Target, a two-component response regulator from Methanoregulaceae (possibly a single domain of it): MSSARILIVEDDDVIASLLEWRVKKLGYEVCGKAANGPDALDLVQNEEPSLVLLDIGLPGTLDGIETARRIRKISKASVVFVTGYSQGEIIDRAKTTYPDGFILKPFGDDDLRVGIELALH

Starting design, a 91-residue minibinder: SAELEALIRRYGVEVGANWNLKGNLVVFVAAKSSRYSRDEIKRIARRIARVVAAENGVDYDDSRINVYLFDADDEFTVVVKIRSPDDPDDQ

A model of the two together, with the target as the first chain:
Amino acid sequence: MSSARILIVEDDDVIASLLEWRVKKLGYEVCGKAANGPDALDLVQNEEPSLVLLDIGLPGTLDGIETARRIRKISKASVVFVTGYSQGEIIDRAKTTYPDGFILKPFGDDDLRVGIELALH
Amino acid sequence: SAELEALIRRYGVEVGANWNLKGNLVVFVAAKSSRYSRDEIKRIARRIARVVAAENGVDYDDSRINVYLFDADDEFTVVVKIRSPDDPDDQ
Repeated sequence: MSSARILIVEDDDVIASLLEWRVKKLGYEVCGKAANGPDALDLVQNEEPSLVLLDIGLPGTLDGIETARRIRKISKASVVFVTGYSQGEIIDRAKTTYPDGFILKPFGDDDLRVGIELALH
Repeated sequence: SAELEALIRRYGVEVGANWNLKGNLVVFVAAKSSRYSRDEIKRIARRIARVVAAENGVDYDDSRINVYLFDADDEFTVVVKIRSPDDPDDQ
């Protein structure tokens, strides 16, 4: 048995580091971290993750929602959004990418466990 | 190390560390929020971070650290970010 390989896409370096630690505690491998959409797409191609934890609010010309659309074109990886948004327009836009789940900030270990497990199965 | 293991056992905390994309050493210390106040767990985390940094060959003064506290699921998690000399400022 090998653990699922998870890519973390988050521009806040403290949040990204915390996610990595918690994901590893749950028994998953972190195959990479990216702080923007373009780097995330490169890592999806090169590392072939099983699941991408993706912040909706990425900086730059590719926000998280557009990044998710592009990941769908090049990979079968599950996509789970990590977001501080709980309602309305942002969530409706994110749904158009047919994500495998949402995890709201702030999150604990149980939120991550359930979100990742549901998305992988 | 024996010193780190002794601190973990003494305080009953969970400890981890990783290197972030900017080359900073990041130390995590977690405990039930019923066991320690916010100030107590931050103090414990700073002490543990000194040991973890030493084990990784990292020396620093207080101007190069940032301390963050996260409170979720009845647990405090303190993140001690030790900035690399090449990372001039977090903010």

The target's site is largely helical. Val14, Ile15, Leu18 and Trp21 form a hydrophobic surface, with Asp13, Ser17, Glu20, Arg22 and Lys25 around it. Loops at Lys33–Ala35 and Pro106–Gly108 lie nearby, the latter followed by acidic residues. The binder faces this site with four strands and their loops.

All structures and outcomes here are model predictions, untested by experiment. Each candidate carries one swap and is compared with the parent, the best design up to that point.

Consider A30L, on the binder's second strand. Predicted affinity falls far below the parent's. Ala30 only grazes target Trp21, and with leucine the model finds no reliable way to place the binder, perhaps because the larger side chain has no room.

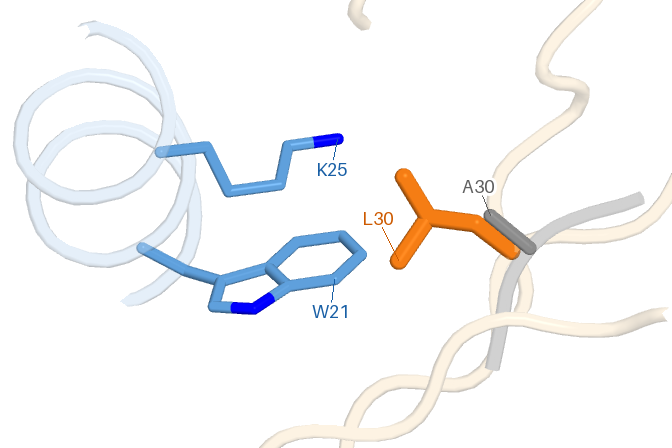
A30L, overlaid on the parent's pose, near target Trp21 and Lys25, with the old side chain gray, the new one orange and target residues blue. These views use one predicted model apiece and draw its polar contacts as dashes; the text counts only contacts that most of the models share.

Y68A, on the third strand, is computed to bind more weakly. Binder Tyr68 rests against target Val14, which alanine hardly reaches. The ring probably earns its place by covering that hydrophobic side chain.

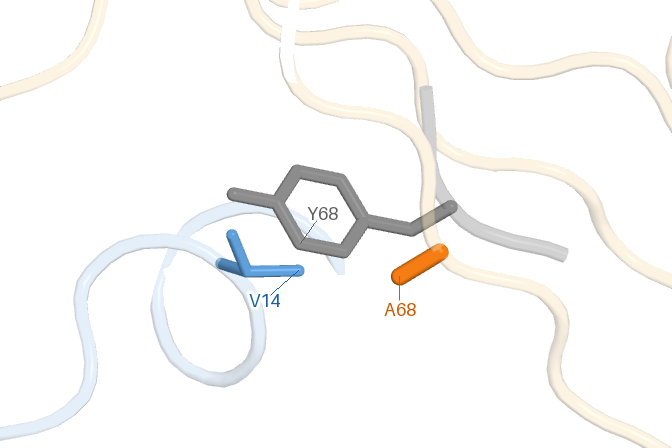
Y68A beside target Val14.

In the computational screen, the loop swap L21H is predicted to leave binding about unchanged. Binder Leu21 lies against target Lys33, while histidine makes no lasting contact, so that packing seems dispensable here. The parent keeps leucine.

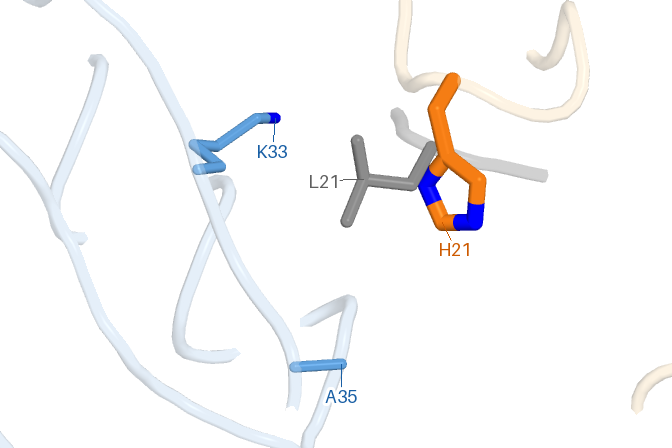
L21H with target Lys33 and Ala35.

Next is F28Y, on the second strand: probably far looser than the parent. Binder Phe28 sits against target Ser17, Leu18 and Trp21. Tyrosine hydrogen-bonds to the Ser17 backbone, and binder Asn18 gains a bond to target Glu20, but the Leu18 contact goes. The hydroxyl may pull the ring out of its hydrophobic seat.

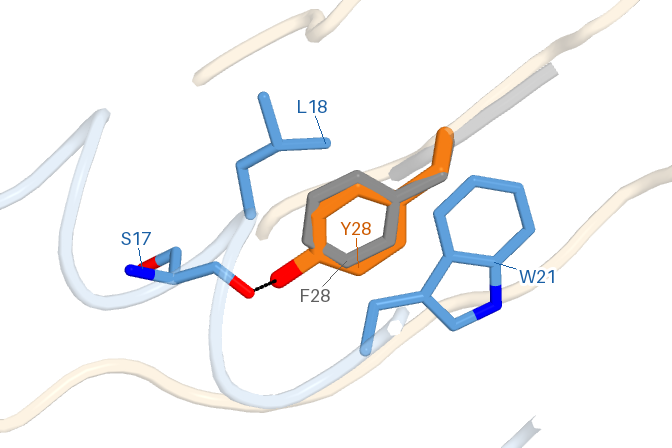
F28Y with target Ser17, Leu18 and Trp21.

For the A17S candidate, on the first strand, predicted affinity improves. Neither alanine nor serine touches the target steadily, but binder Trp19 gains a backbone hydrogen bond to target Lys33. The benefit may be indirect, through a small adjustment of the strand. This candidate becomes the parent.

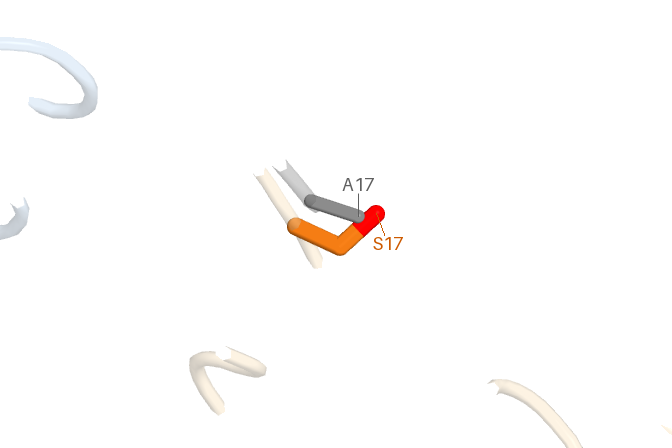
A17S, with no target residue near enough to draw.

Modelled binding by the F28P candidate trails the parent's by a wide margin. Of phenylalanine's partners on the target, proline retains only Trp21, and binder Glu14 stops packing against target Lys25. New contacts from binder Asn18, Asn20 and Ala30 do not compensate. Proline also lacks a backbone NH and may distort the strand.

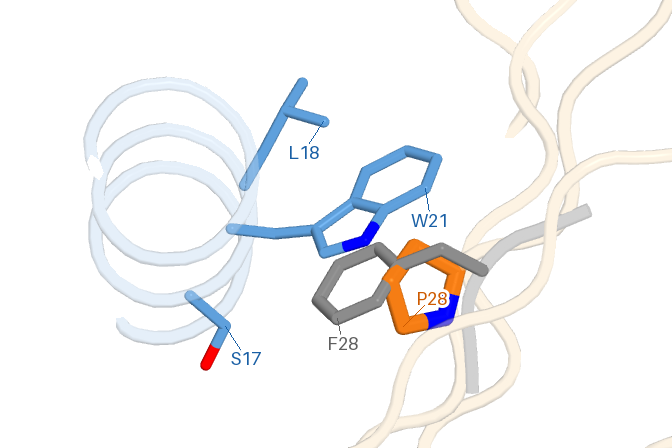
F28P with target Ser17, Leu18 and Trp21.

Consider A72V, on the third strand. Predicted affinity rises above the parent's. Binder Ala72 just brushes target Phe107 and Gly108, whereas valine settles against Pro106 and Phe107, and binder Glu75 gains a salt bridge to target Arg22. The extra methyl groups appear to fill space beside this nonpolar loop. The new parent carries both A17S and A72V.

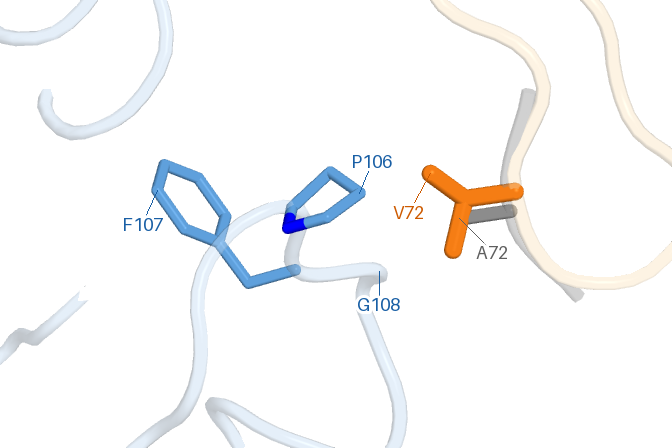
A72V with target Pro106, Phe107 and Gly108.

N20D, on the first strand, is computed to leave binding essentially unaltered. Binder Asn20 hydrogen-bonds to target Asp13; aspartate instead puts a like charge beside it, and the bridge from binder Glu75 to target Arg22 disappears. The contacts do not explain why this is tolerated. Asn20 stays.

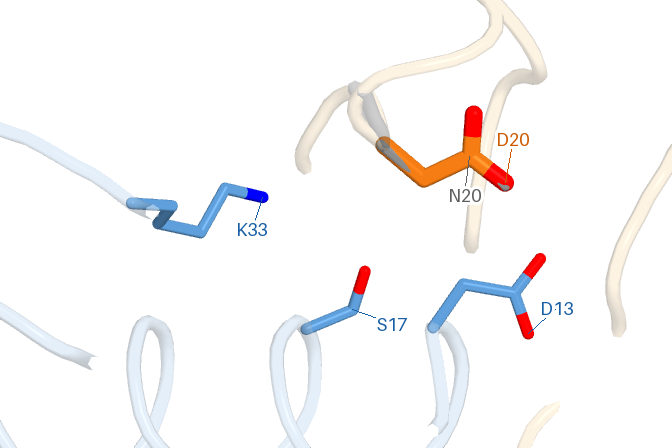
N20D with target Asp13, Ser17 and Lys33.

In the screen, F28E is predicted to weaken binding. Glutamate holds on to target Trp21 but loses Ser17 and Leu18, and binder Glu14 no longer packs against target Lys25. Binder Asn18, Leu21 and Ala30 pick up contacts, yet a carboxylate is likely a poor substitute for a ring on this hydrophobic patch.

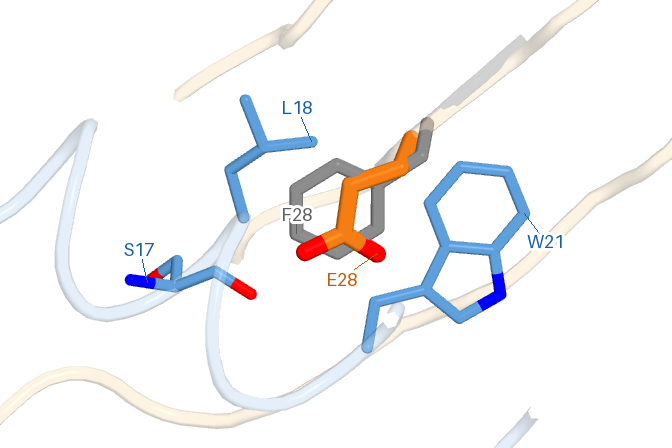
F28E with target Ser17, Leu18 and Trp21.

Next is V15T, on the first strand: probably indistinguishable from the parent. Valine and threonine have similar branched shapes and both only skim target Trp21, so little changes at the interface. The swap is not kept.

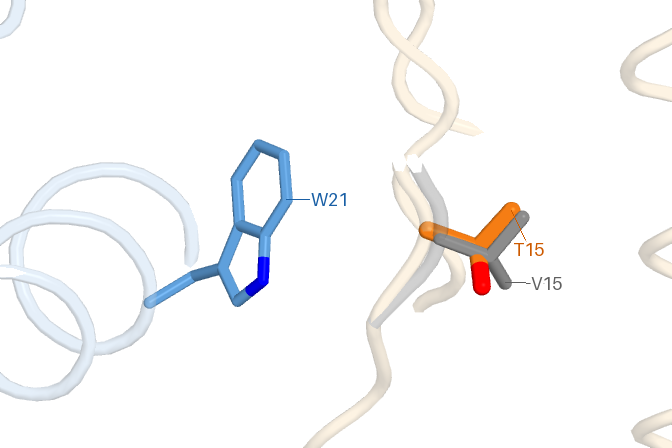
V15T beside target Trp21.

For the F28W candidate, predicted affinity declines sharply. The model cannot place this binder with confidence. The double ring may be too large for the space phenylalanine occupies among target Ser17, Leu18 and Trp21.

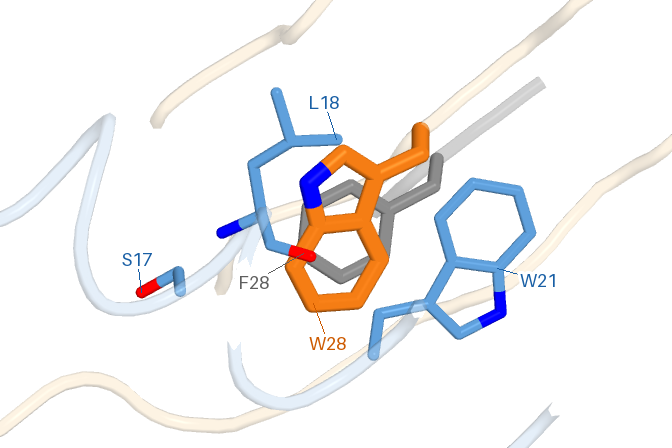
F28W with target Ser17, Leu18 and Trp21.

Modelled binding by the E14D candidate resembles the parent's. Binder Glu14, on the first strand, packs against target Trp21 and Lys25 and forms a salt bridge with the lysine. The shorter aspartate gives up only the packing against Lys25, suggesting that charge matters more than length. The parent retains glutamate.

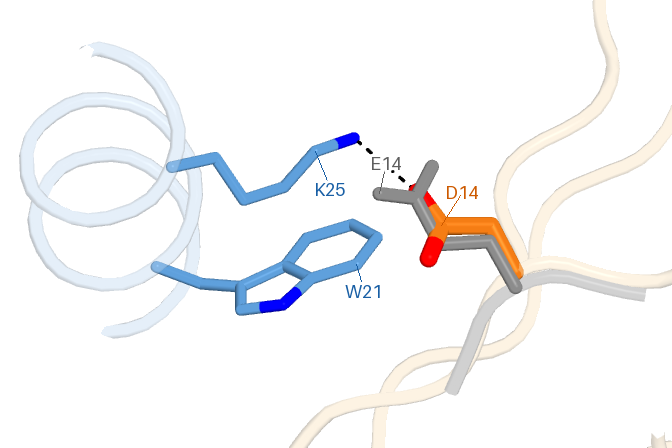
E14D with target Trp21 and Lys25.

Consider F28R. Predicted affinity is greatly lowered, and no dependable pose emerges. A long, charged side chain presumably cannot reproduce phenylalanine's fit against target Ser17, Leu18 and Trp21. Tyrosine, proline and glutamate all lose the Leu18 contact, which points to a need for a snug nonpolar ring, though the contacts do not show why glutamate costs least.

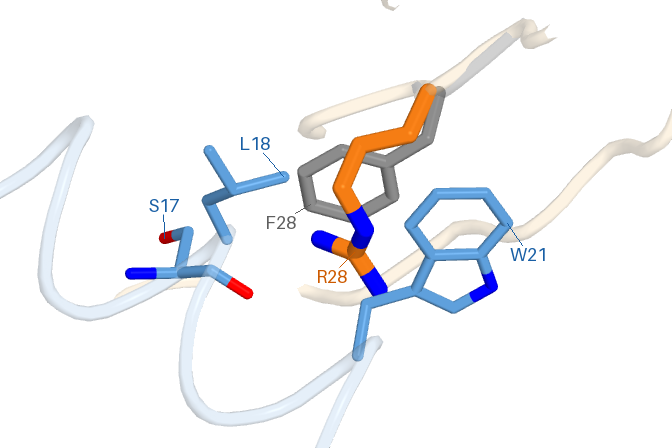
F28R, overlaid on the parent's pose, with target Ser17, Leu18 and Trp21.

G16D, on the first strand, is computed to bind much more weakly. Binder Gly16 makes only glancing contact with target Trp21, while aspartate packs against it and hydrogen-bonds to it. Binder Val72 and Thr77 gain contacts too. However, binder Asn18 loses its hold on the target's Ser17 backbone and Glu20, and binder Trp19 loses its bond to target Lys33. The added side chain probably pushes the strand out of position.

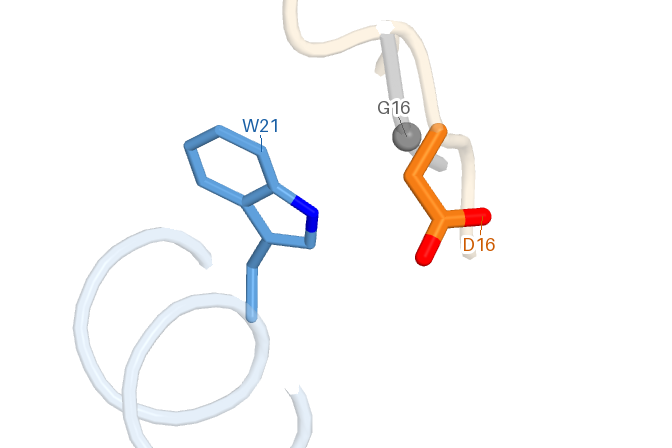
G16D beside target Trp21.

In the screen, L21Q is predicted to weaken binding. In this parent, binder Leu21 lies against target Lys33 and Ala34, and glutamine scarcely reaches Lys33. Lost packing is an incomplete explanation, since histidine also loses contact, without penalty, in an earlier parent.

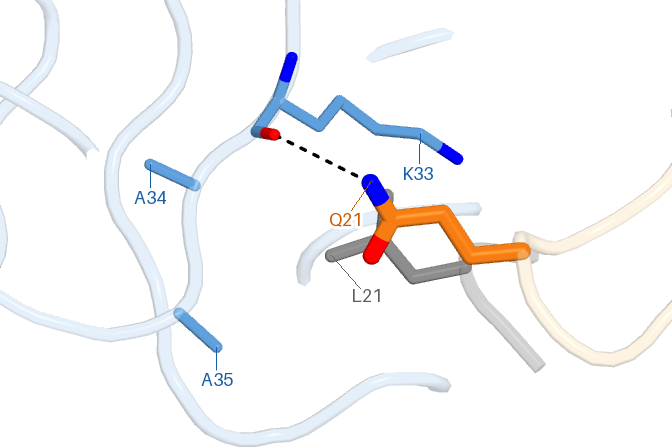
L21Q with target Lys33, Ala34 and Ala35.

Next is F70L, on the third strand: probably looser than the parent. Binder Phe70 spans target Val14, Ile15 and Leu18, while leucine manages only a light touch on Leu18. The bridge from binder Glu75 to target Arg22 also goes. Hydrophobicity alone seems insufficient without the ring's breadth.

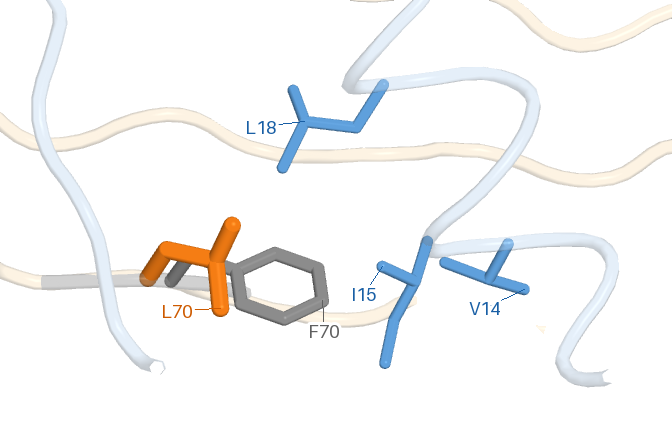
F70L with target Val14, Ile15 and Leu18.

For the E75G candidate, on the fourth strand, predicted affinity declines. Binder Glu75 pairs with target Arg22, despite lying near the like-charged Asp109, and glycine makes no stable contact. The lost bridge may contribute, but N20D loses it without evident cost, so glycine may also be loosening the strand.

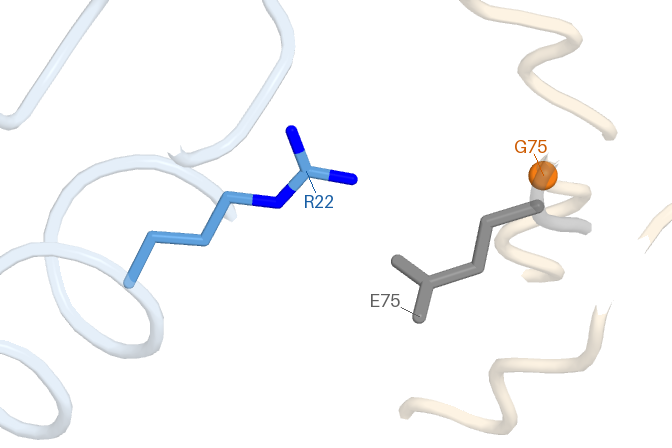
E75G beside target Arg22.

Modelled binding by the E14V candidate falls far short of the parent's. No trustworthy pose is found. Valine cannot pair with target Lys25 as glutamate and aspartate do, and its branched shape may sit badly against target Trp21.

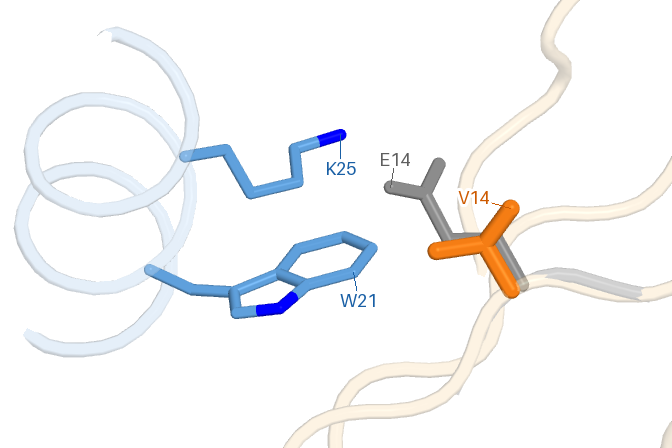
E14V, overlaid on the parent's pose, with target Trp21 and Lys25.

Consider N20Q. Predicted affinity drops far below the parent's. Glutamine extends asparagine's contact with target Asp13, adding packing and a bond to its backbone, and also bonds to target Ser17. Meanwhile, binder Asn18 loses its packing against target Glu20, and binder Trp19 and Leu21 lose their contacts with target Lys33. Since the shorter aspartate is tolerated, the extra length probably displaces this stretch of the binder.

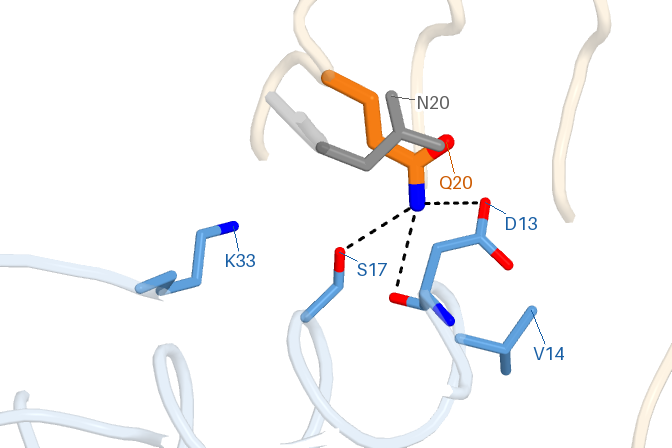
N20Q with target Asp13, Val14, Ser17 and Lys33.

The best design overall carries A17S and A72V. It is predicted to bind far better than the starting design, and its interface is modelled with confidence.

Final design: SAELEALIRRYGVEVGSNWNLKGNLVVFVAAKSSRYSRDEIKRIARRIARVVAAENGVDYDDSRINVYLFDVDDEFTVVVKIRSPDDPDDQ

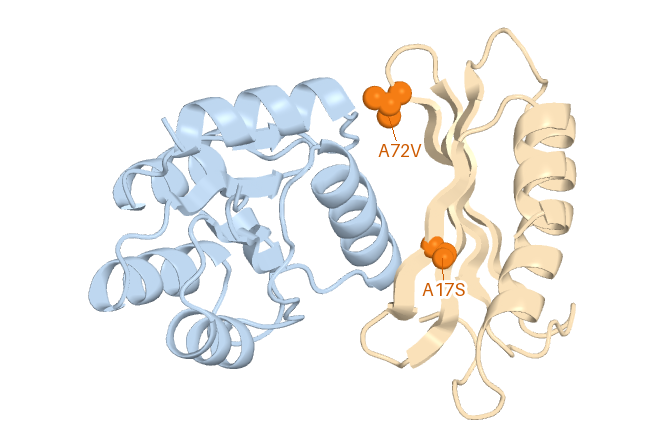
The final complex, target in pale blue and binder in pale orange, with side chains that differ from the start as orange spheres.

The predictions favor a binder that covers the target's hydrophobic helix face with well-fitted aromatic rings: Phe28 against target Ser17, Leu18 and Trp21, Phe70 across target Val14, Ile15 and Leu18, and Tyr68 over target Val14. Binder position 28 is especially demanding, with every replacement tried predicted to be worse. At the edges, the predictions favor valine at binder position 72 against target Pro106 and Phe107, an acid at 14 facing target Lys25, and glutamate at 75 facing target Arg22. Serine is preferred to alanine at binder position 17, apparently for an indirect effect, and leucine or histidine looks safer than glutamine at 21.

They argue against adding bulk at binder Gly16 and Ala30, which lie close to target Trp21, and against lengthening the side chain at binder position 20. A new hydrogen bond is a poor trade in these models when it comes with lost packing on target Leu18 or lost contacts with target Glu20 and Lys33.